The target is a carrier domain-containing protein from Bacillaceae.

Target sequence: MTFDQFRQLIADISHAPIEAIQEHSSFRDDIGIDSLQMVNLLVAVAEKTGVSLGNLTDSDDYVSPGNLYYALFGGN

Starting antibody Fv, with heavy (HC) and light (LC) chains each numbered sequentially: VH: QVQLVQSGAEVAKPGTSVKLSCKASGYTQTLVLMQWVKQRPGQGLEWIGTILPALDYIGYAQKFQGKATLTADKSSKTVYMHLSSLASEDSAVYYCARSPLVPSQGPEYWGQGTSVTVSS VL: DIVMTQSHLSMSTSLGDPVSITCKASQDISNKLAWYQQKPGQSPRRLIYSASSRAIGVPDRFTGSGAGTDFTFTISSVQAEDLAVYYCQQYYSNILTFGGGTKLEIK

In silico complex, binder last:
């Protein structure tokens, strides 16, 4: 999954405009994702890609699309 | 190994409240779902709610809206359930249980249960 | 809410015999169903998840089958330690629900 594909999935789930979804955007403050939408995002990513969520061990992983993408895909 | 250790038995008067705790250990993942389940004596299991502390997600069964309040202390891996306005029907064993967010498997690890007795 | 129905409150069987416990969901839940065993005075123990996958350490005599709305839990050869209440539970929804339970009694 590319970062642009990941951004589009965030847009689909959050209903936020794609322009608001940048590497350093805050999920909470800039994009406006609520907790249920974040759950749905993580489930969708894992189902589409088979990526493990077990590596998400840092609370900063959930702050921005860049942090989350790197935590999920950056070590692969 | 994953362990869930629940707080001790409670005896309370009607109209008061109690706060139960469930301390988790034996894992490093942040994406864990913590469930609370009620069981009255001789009766079945009732799901109360779920908390996912890493994402500040909380969901309740409709029956327990306003009765139960779930909170968490992420640093100590402890979740809490506050039961308000206690009545005799709140007398039960309360379990916490843990499941991963993905893959979806239902509650896998269970605490030992906490007995709550509401007596007049 | 998704209603989970176990039509039998109790079932009696003899040691060594097979037994099957059924569970019906009020809507299609795919394979998002678990089976739990609860022995007297103990916490529930998950035996089956994803309708048919055995949890780690669960003996081969315990099996699950079904998908959609109709699910079956089977013990191929009942042993004395299998005396318990068995619950189905769906996790298709973020609102979890249990079946009412089926008590297995041994003649």
């Amino acid at each position: 999954m590319t970062f642009d594909q990941f951004r589009q999935l965030i847009a689909d789930i959050s209903h936020a405009p794609i322009e608001a979804i940048q590497e350093h955007s805050s999920f909470r403050d800039d994009i406006g994702i609520d907790s249920l939408q974040m759950v749905n995002l993580l489930v969708a990513v894992a189902e589409k890609t088979g990526v493990s969520l077990g590596n998400l061990t840092d609370s900063d992983d959930y702050v921005s699309p860049g942090n989350l993408y790197y935590a999920l895909f950056g070590g692969n | 190994q994953v362990q869930l250790v629940q707080s001790g038995a409670e005896v309370a008067k009607p109209g008061t409240s109690v706060k139960l705790s469930c301390k988790a250990s034996g894992y490093t993942q942040t994406l864990v779902l913590m469930q609370w389940v009620k069981q009255r004596p001789g009766q079945g299991l009732e799901w109360i709610g779920t908390i996912l502390p890493a994402l500040d997600y909380i969901g309740y069964a409709q029956k327990f809206q306003g009765k139960a309040t779930l909170t968490a202390d992420k640093s100590s891996k402890t979740v809490y359930m506050h039961l308000s306005s206690l009545a005799s029907e709140d007398s039960a064993v309360y379990y916490c249980a843990r499941s991963p967010l993905v893959p979806s498997q239902g509650p896998e690890y269970w605490g030992q249960g906490t007995s709550v007795t509401v007596s007049s | 809410d998704i209603v989970m129905t176990q039509s039998h409150l109790s079932m009696s069987t003899s040691l060594g015999d097979p037994v099957s416990i059924t569970c019906k969901a009020s809507q299609d839940i795919s394979n998002k169903l678990a089976w739990y065993q609860q022995k007297p005075g103990q916490s529930p123990r998950r035996l089956i998840y994803s309708a048919s996958s055995r949890a780690i350490g669960v003996p081969d005599r315990f099996t699950g089958s079904g998908a959609g709305t109709d699910f079956t839990f089977t013990i191929s050869s009942v042993q004395a330690e299998d005396l318990a209440v068995y619950y189905c539970q769906q996790y298709y929804s973020n609102i979890l629900t249990f079946g009412g339970g089926t008590k297995l009694e041994i003649k």

All structures and outcomes here are computed predictions, and none has been tested experimentally.

## HC L52V + D56N

The double mutant HC L52V + D56N is a poorer predicted binder than the starting design, which remains the parent sequence. HC Leu52 and Asp56 lie in CDR-H2, just grazing target Val39 and Ser35, respectively. The mutant has no reliable modelled pose, so its contacts cannot tell us which edit is responsible.

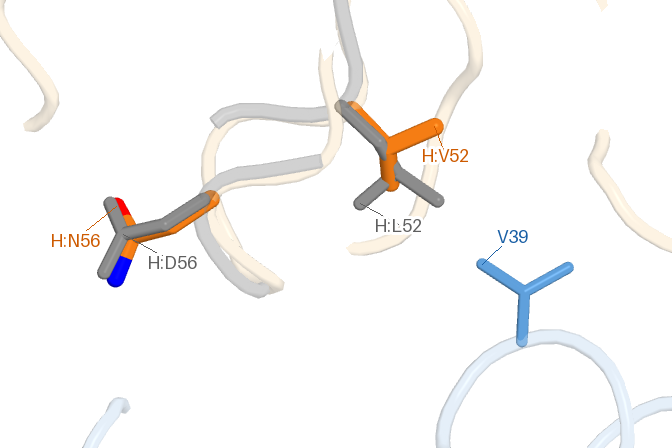
HC L52V + D56N near target Val39, with old side chains in gray, new ones in orange and target residues in blue. Here and below, any dashes link polar atoms that lie close in one sampled model; the text goes by what most predictions agree on, which may be fewer bonds.

## HC L55Y

With HC L55Y, computed binding goes down sharply. HC Leu55, in CDR-H2, nestles against target Met38, Val39 and Tyr62, a largely nonpolar helical surface well suited to leucine. The mutant cannot be placed with confidence, but a rigid tyrosine ring is plausibly too large here.

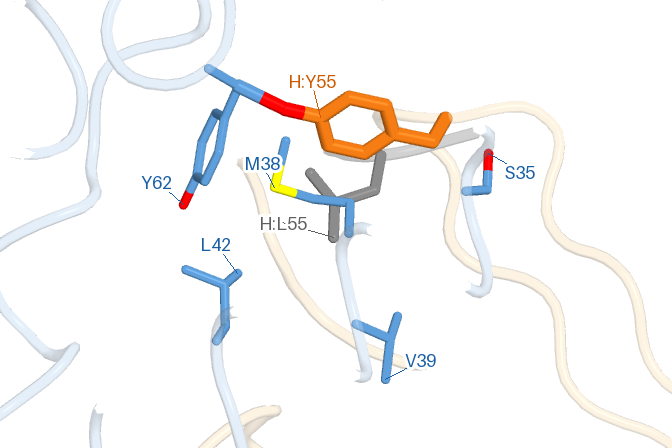
HC L55Y with target Ser35, Met38, Val39, Leu42 and Tyr62.

## HC T30L

HC T30L is predicted to be tolerated, with no clear gain, and the parent sequence stays. In CDR-H1, HC Thr30 hydrogen-bonds to the target's Leu56 backbone and Tyr62, and rests against Thr57. Leucine keeps only the Thr57 contact, which suggests that those hydrogen bonds add little net benefit.

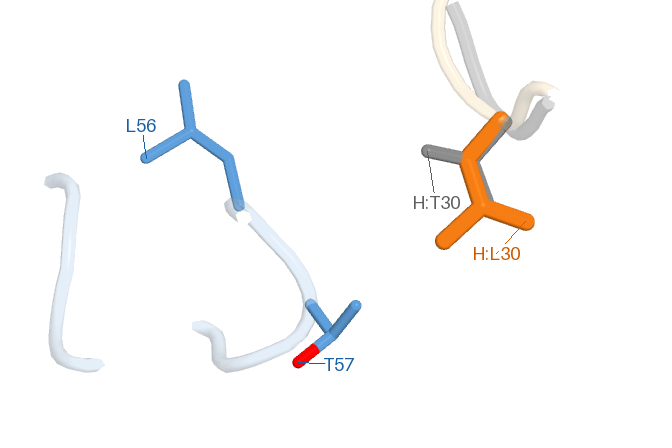
HC T30L with target Leu56 and Thr57, the old binder overlaid on the new pose.

## HC L31I

Predicted binding improves with HC L31I, which enters the parent sequence. HC Leu31, in CDR-H1, sits among target Leu42, Leu53, Leu56 and Tyr62. Isoleucine keeps all but Leu53, while HC Leu101 loses touch with target Leu42. Its branching near the backbone may fit this hydrophobic patch better, though the contacts alone do not explain the gain.

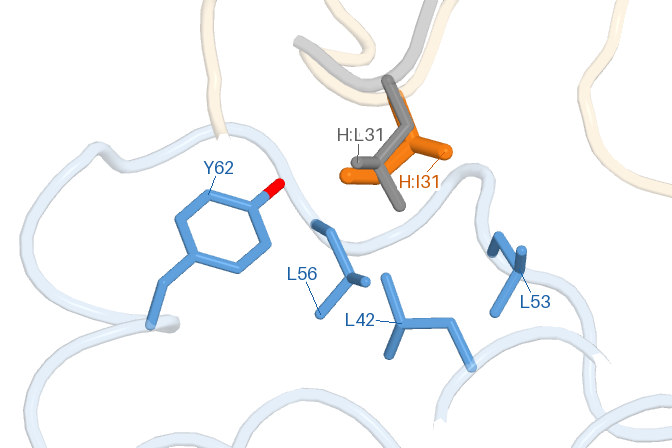
HC L31I with target Leu42, Leu53, Leu56 and Tyr62.

## HC P107E

HC P107E is predicted to be strongly advantageous and is carried forward. Neither proline nor glutamate at this CDR-H3 position makes lasting contact with the target, so the effect looks indirect. HC Gln105 gains a hydrogen bond to the target's Val51 backbone and packing against Ser52, and HC Leu101 regains target Leu42. Meanwhile HC Thr30 loses its main-chain pairing with target Leu56, its packing on Thr57 and its hydrogen bond to Tyr62. Removing proline's backbone constraint may let CDR-H3 settle against the target.

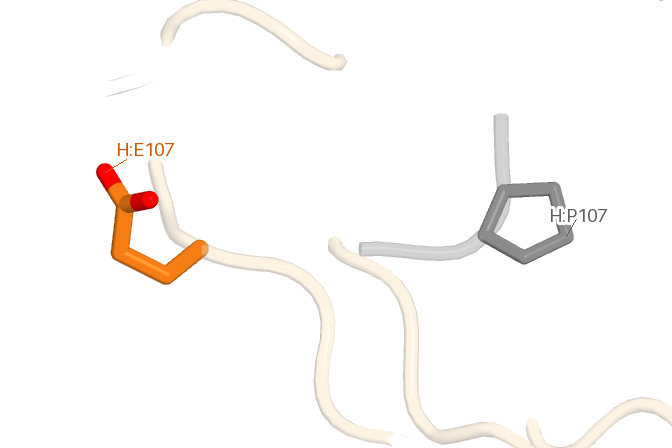
HC P107E, with the old binder overlaid on the new pose and no target residue near enough to draw.

## HC D56S + Q105E

The mutant HC D56S + Q105E scores below the parent sequence. HC Ser56 brushes target Ser35 much as aspartate does. In the parent sequence, HC Gln105 hydrogen-bonds to the backbone of target Val51 and Leu53. Glutamate keeps the Leu53 bond and packs against Ser52 and Leu53, but loses the Val51 bond, perhaps because a carboxylate cannot donate to a carbonyl. HC Ile31 also loses target Leu42, and the two edits' effects cannot be separated.

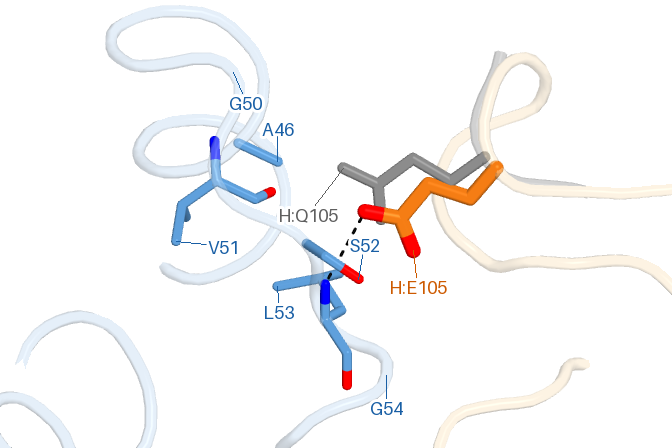
HC Q105E with target Ala46 and the stretch from Gly50 to Gly54.

## HC Q105V

HC Q105V is predicted to be severely damaging. Valine is short and has no polar group, so it gives up both of glutamine's backbone hydrogen bonds and only skims target Gly50 and Val51. HC Val102 moves closer to target Val43, Ala46 and Glu47, apparently without compensating. This edge of the site seems to call for a long, polar side chain.

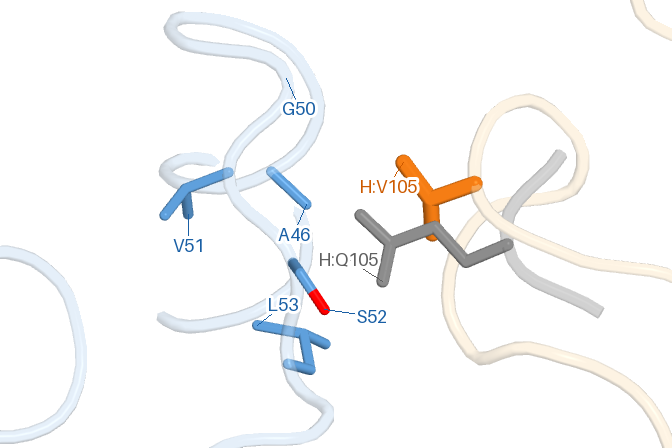
HC Q105V with target Ala46, Gly50, Val51, Ser52 and Leu53.

## HC L52M + L101I

Computed binding falls steeply for HC L52M + L101I. The longer HC Met52 packs against target Val39, but HC Tyr57 loses its own contact there. In CDR-H3, HC Leu101 lies against target Leu42, Val43 and Leu53, whereas isoleucine only grazes Val39 and Val43. The loss of that hydrophobic packing is a likely cause, though either edit could bring it about.

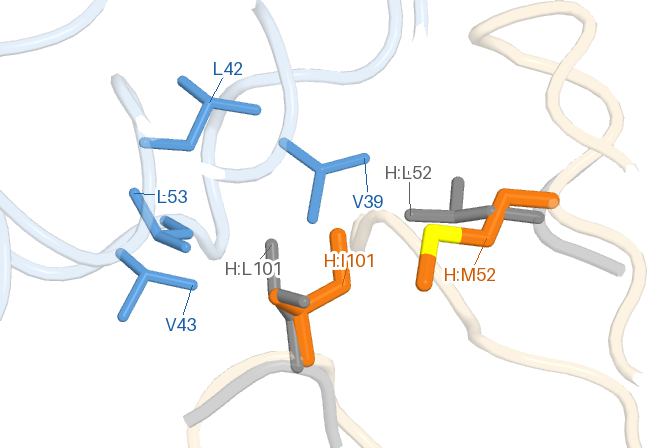
HC L52M + L101I with target Val39, Leu42, Val43 and Leu53.

## HC L101G

HC L101G gives a far poorer predicted binder, with no dependable pose. Glycine removes the side chain that covers target Leu42, Val43 and Leu53, and can also make a loop more flexible. The result fits HC Leu101 acting as a hydrophobic anchor.

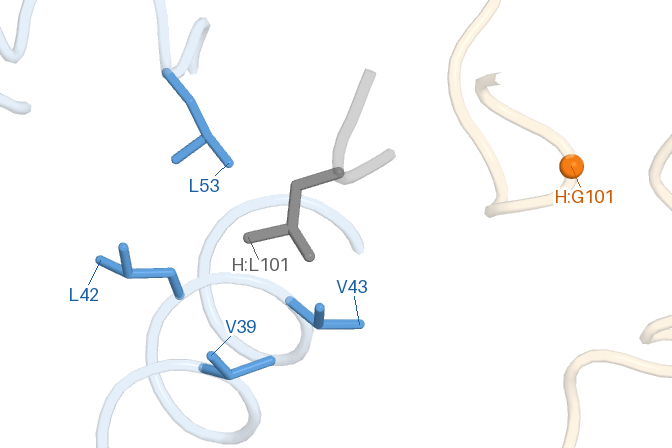
HC L101G with target Val39, Leu42, Val43 and Leu53, the mutant overlaid on the parent sequence's pose.

## HC L33F + V102L

Together, HC L33F + V102L are predicted to be damaging. HC position 33, in CDR-H1, makes no consistent target contact with either side chain. HC Val102 lightly touches target Val43, Ala46 and Leu53; leucine packs more closely on the first two but misses Leu53. HC Ile31 also trades target Leu56 for Leu53. The bulkier residues may shift the loops, but neither can be singled out.

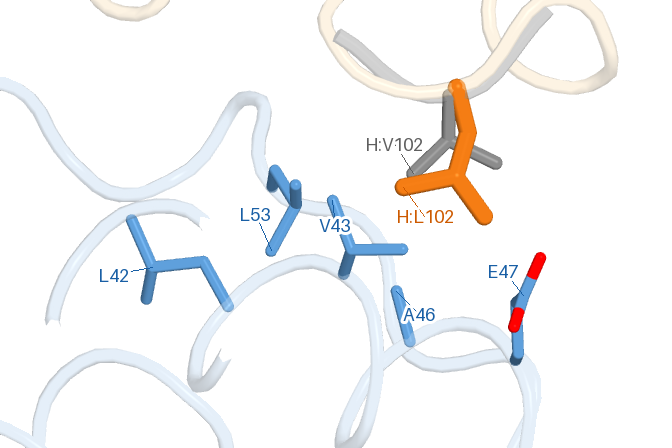
HC V102L with target Leu42, Val43, Ala46, Glu47 and Leu53.

## HC D56N

On its own, HC D56N leaves computed binding essentially unchanged and is not kept. Asparagine skims target Ser35 just as aspartate does, so the charge seems unimportant. This points to HC L52V as the problem in the first mutant, although the parent sequence has changed since then.

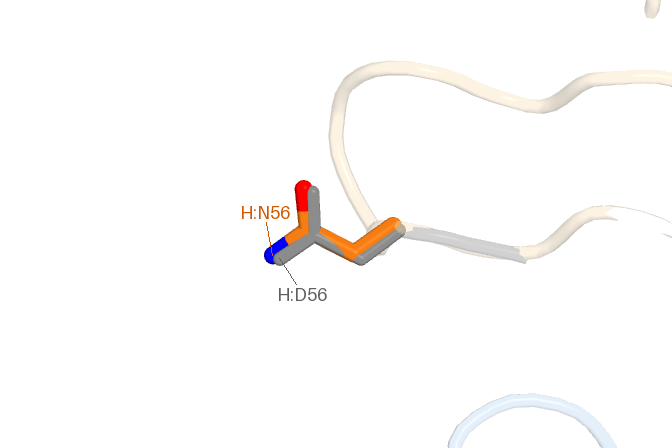
HC D56N, with no target residue near enough to draw.

## HC Q105F

The HC Q105F mutant scores below the parent sequence. Phenylalanine spreads over target Ala46, Gly50, Val51 and Leu53, while HC Ile31 picks up target Leu53 and HC Leu55 picks up target Leu42. The ring cannot make glutamine's hydrogen bonds, however. The extra packing may explain why it fares less badly than valine, but it appears not to replace the polar contacts.

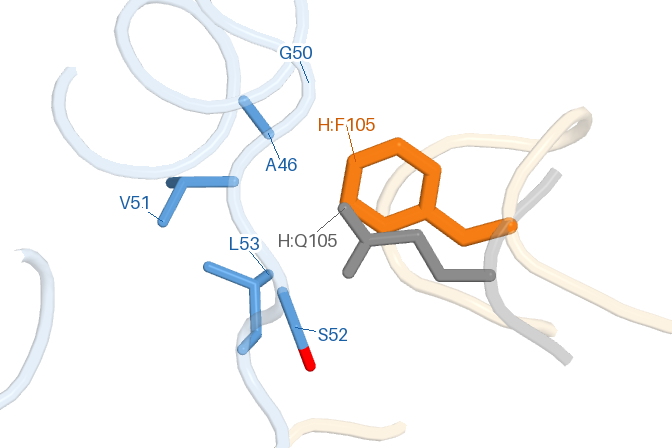
HC Q105F with target Ala46, Gly50, Val51, Ser52 and Leu53.

## HC L101I

With HC L101I alone, computed binding goes down. Isoleucine reaches the same target residues as leucine, namely Leu42, Val43 and Leu53. Nearby, HC Val102 gains packing on target Val43 while HC Ile31 loses target Leu42, so the altered branching may disturb the neighbours' fit. The drop is smaller than with HC L52M + L101I, suggesting that methionine adds to the harm there.

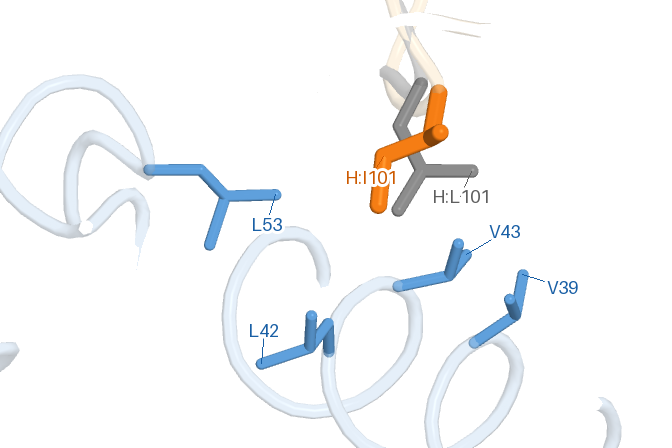
HC L101I with target Val39, Leu42, Val43 and Leu53.

## LC N94S

LC N94S is predicted to be tolerated but offers no advantage, so asparagine stays. LC Asn94, in CDR-L3, leans on target Leu36, which the shorter serine hardly reaches. This contact between a polar side chain and a leucine probably contributes little.

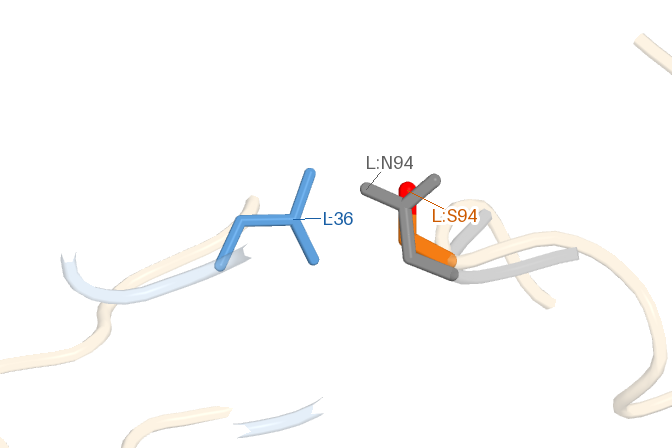
LC N94S with target Leu36.

## HC T30L + V102I

HC T30L + V102I is a better predicted binder and becomes the parent sequence. HC Thr30 is by now only loosely in touch with target Leu56, Thr57 and Tyr62, and leucine packs against all of them as well as Asp58. HC Ile102 likewise firms up valine's glancing contacts with target Val43, Ala46 and Leu53, although HC Leu101 loses target Leu42. Both edits plausibly fill slack space with nonpolar surface. HC T30L alone is neutral in the starting design, but that background differs, so neither edit can take sole credit.

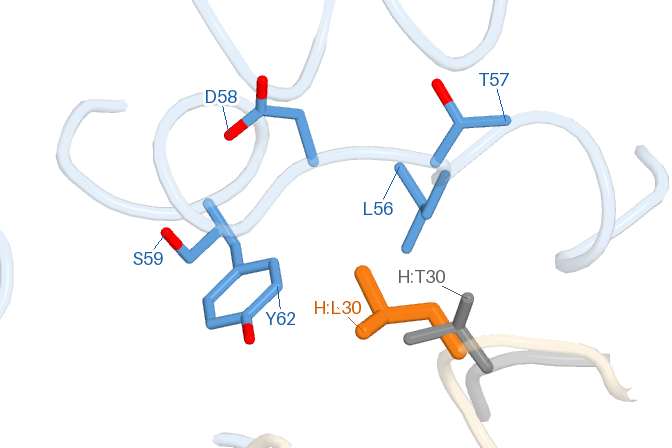
HC T30L with target Leu56, Thr57, Asp58, Ser59 and Tyr62.

## The final design and what the target wants

The best design carries HC T30L + L31I + V102I + P107E. It is a far better predicted binder than the starting design, with a confidently modelled interface.

Final sequence: VH: QVQLVQSGAEVAKPGTSVKLSCKASGYTQLIVLMQWVKQRPGQGLEWIGTILPALDYIGYAQKFQGKATLTADKSSKTVYMHLSSLASEDSAVYYCARSPLIPSQGEEYWGQGTSVTVSS VL: DIVMTQSHLSMSTSLGDPVSITCKASQDISNKLAWYQQKPGQSPRRLIYSASSRAIGVPDRFTGSGAGTDFTFTISSVQAEDLAVYYCQQYYSNILTFGGGTKLEIK

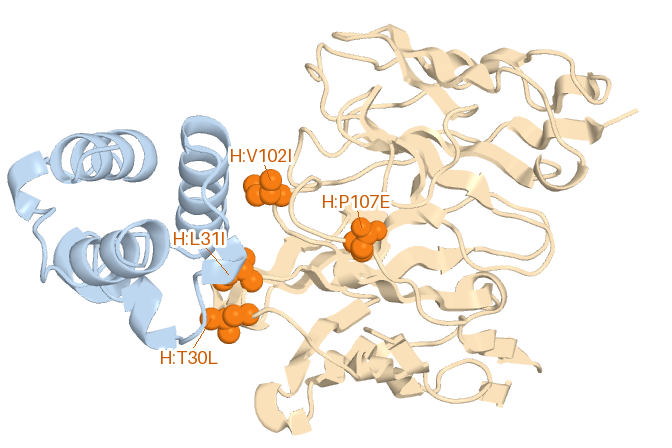
The whole final complex, with the target in pale blue, the binder in pale orange and side chains that differ from the start as orange spheres.

The predictions favor closely fitted aliphatic side chains over the target's hydrophobic surface. HC Leu55 covers target Met38, Val39 and Tyr62, and HC Ile31 meets target Leu42 and Leu56. HC Leu101 and Ile102 share target Val43 and Leu53, while HC Leu30 lies along the target's Leu56 to Asp58 loop. Shape matters, with isoleucine preferred at HC 31 and leucine at HC 101.

At the exposed backbone of target Val51 and Leu53, they favor HC Gln105, whose amide can both donate and accept hydrogen bonds. They also favor glutamate over proline at HC 107, probably through its effect on the loop. The final model adds HC Tyr57 against target Ser35, Leu36 and Val39, a hydrogen bond from the HC Ala54 backbone to target Tyr62, and a salt bridge between LC Lys32 and target Glu47, though no edit tests these directly.

HC 56 and LC 94 tolerate the conservative edits tried singly. The predictions argue against tyrosine at HC 55, glycine or isoleucine at HC 101, and nonpolar residues at HC 105. Less certainly, since the evidence comes from paired edits, they also discourage replacing HC Leu52 or putting glutamate at HC 105.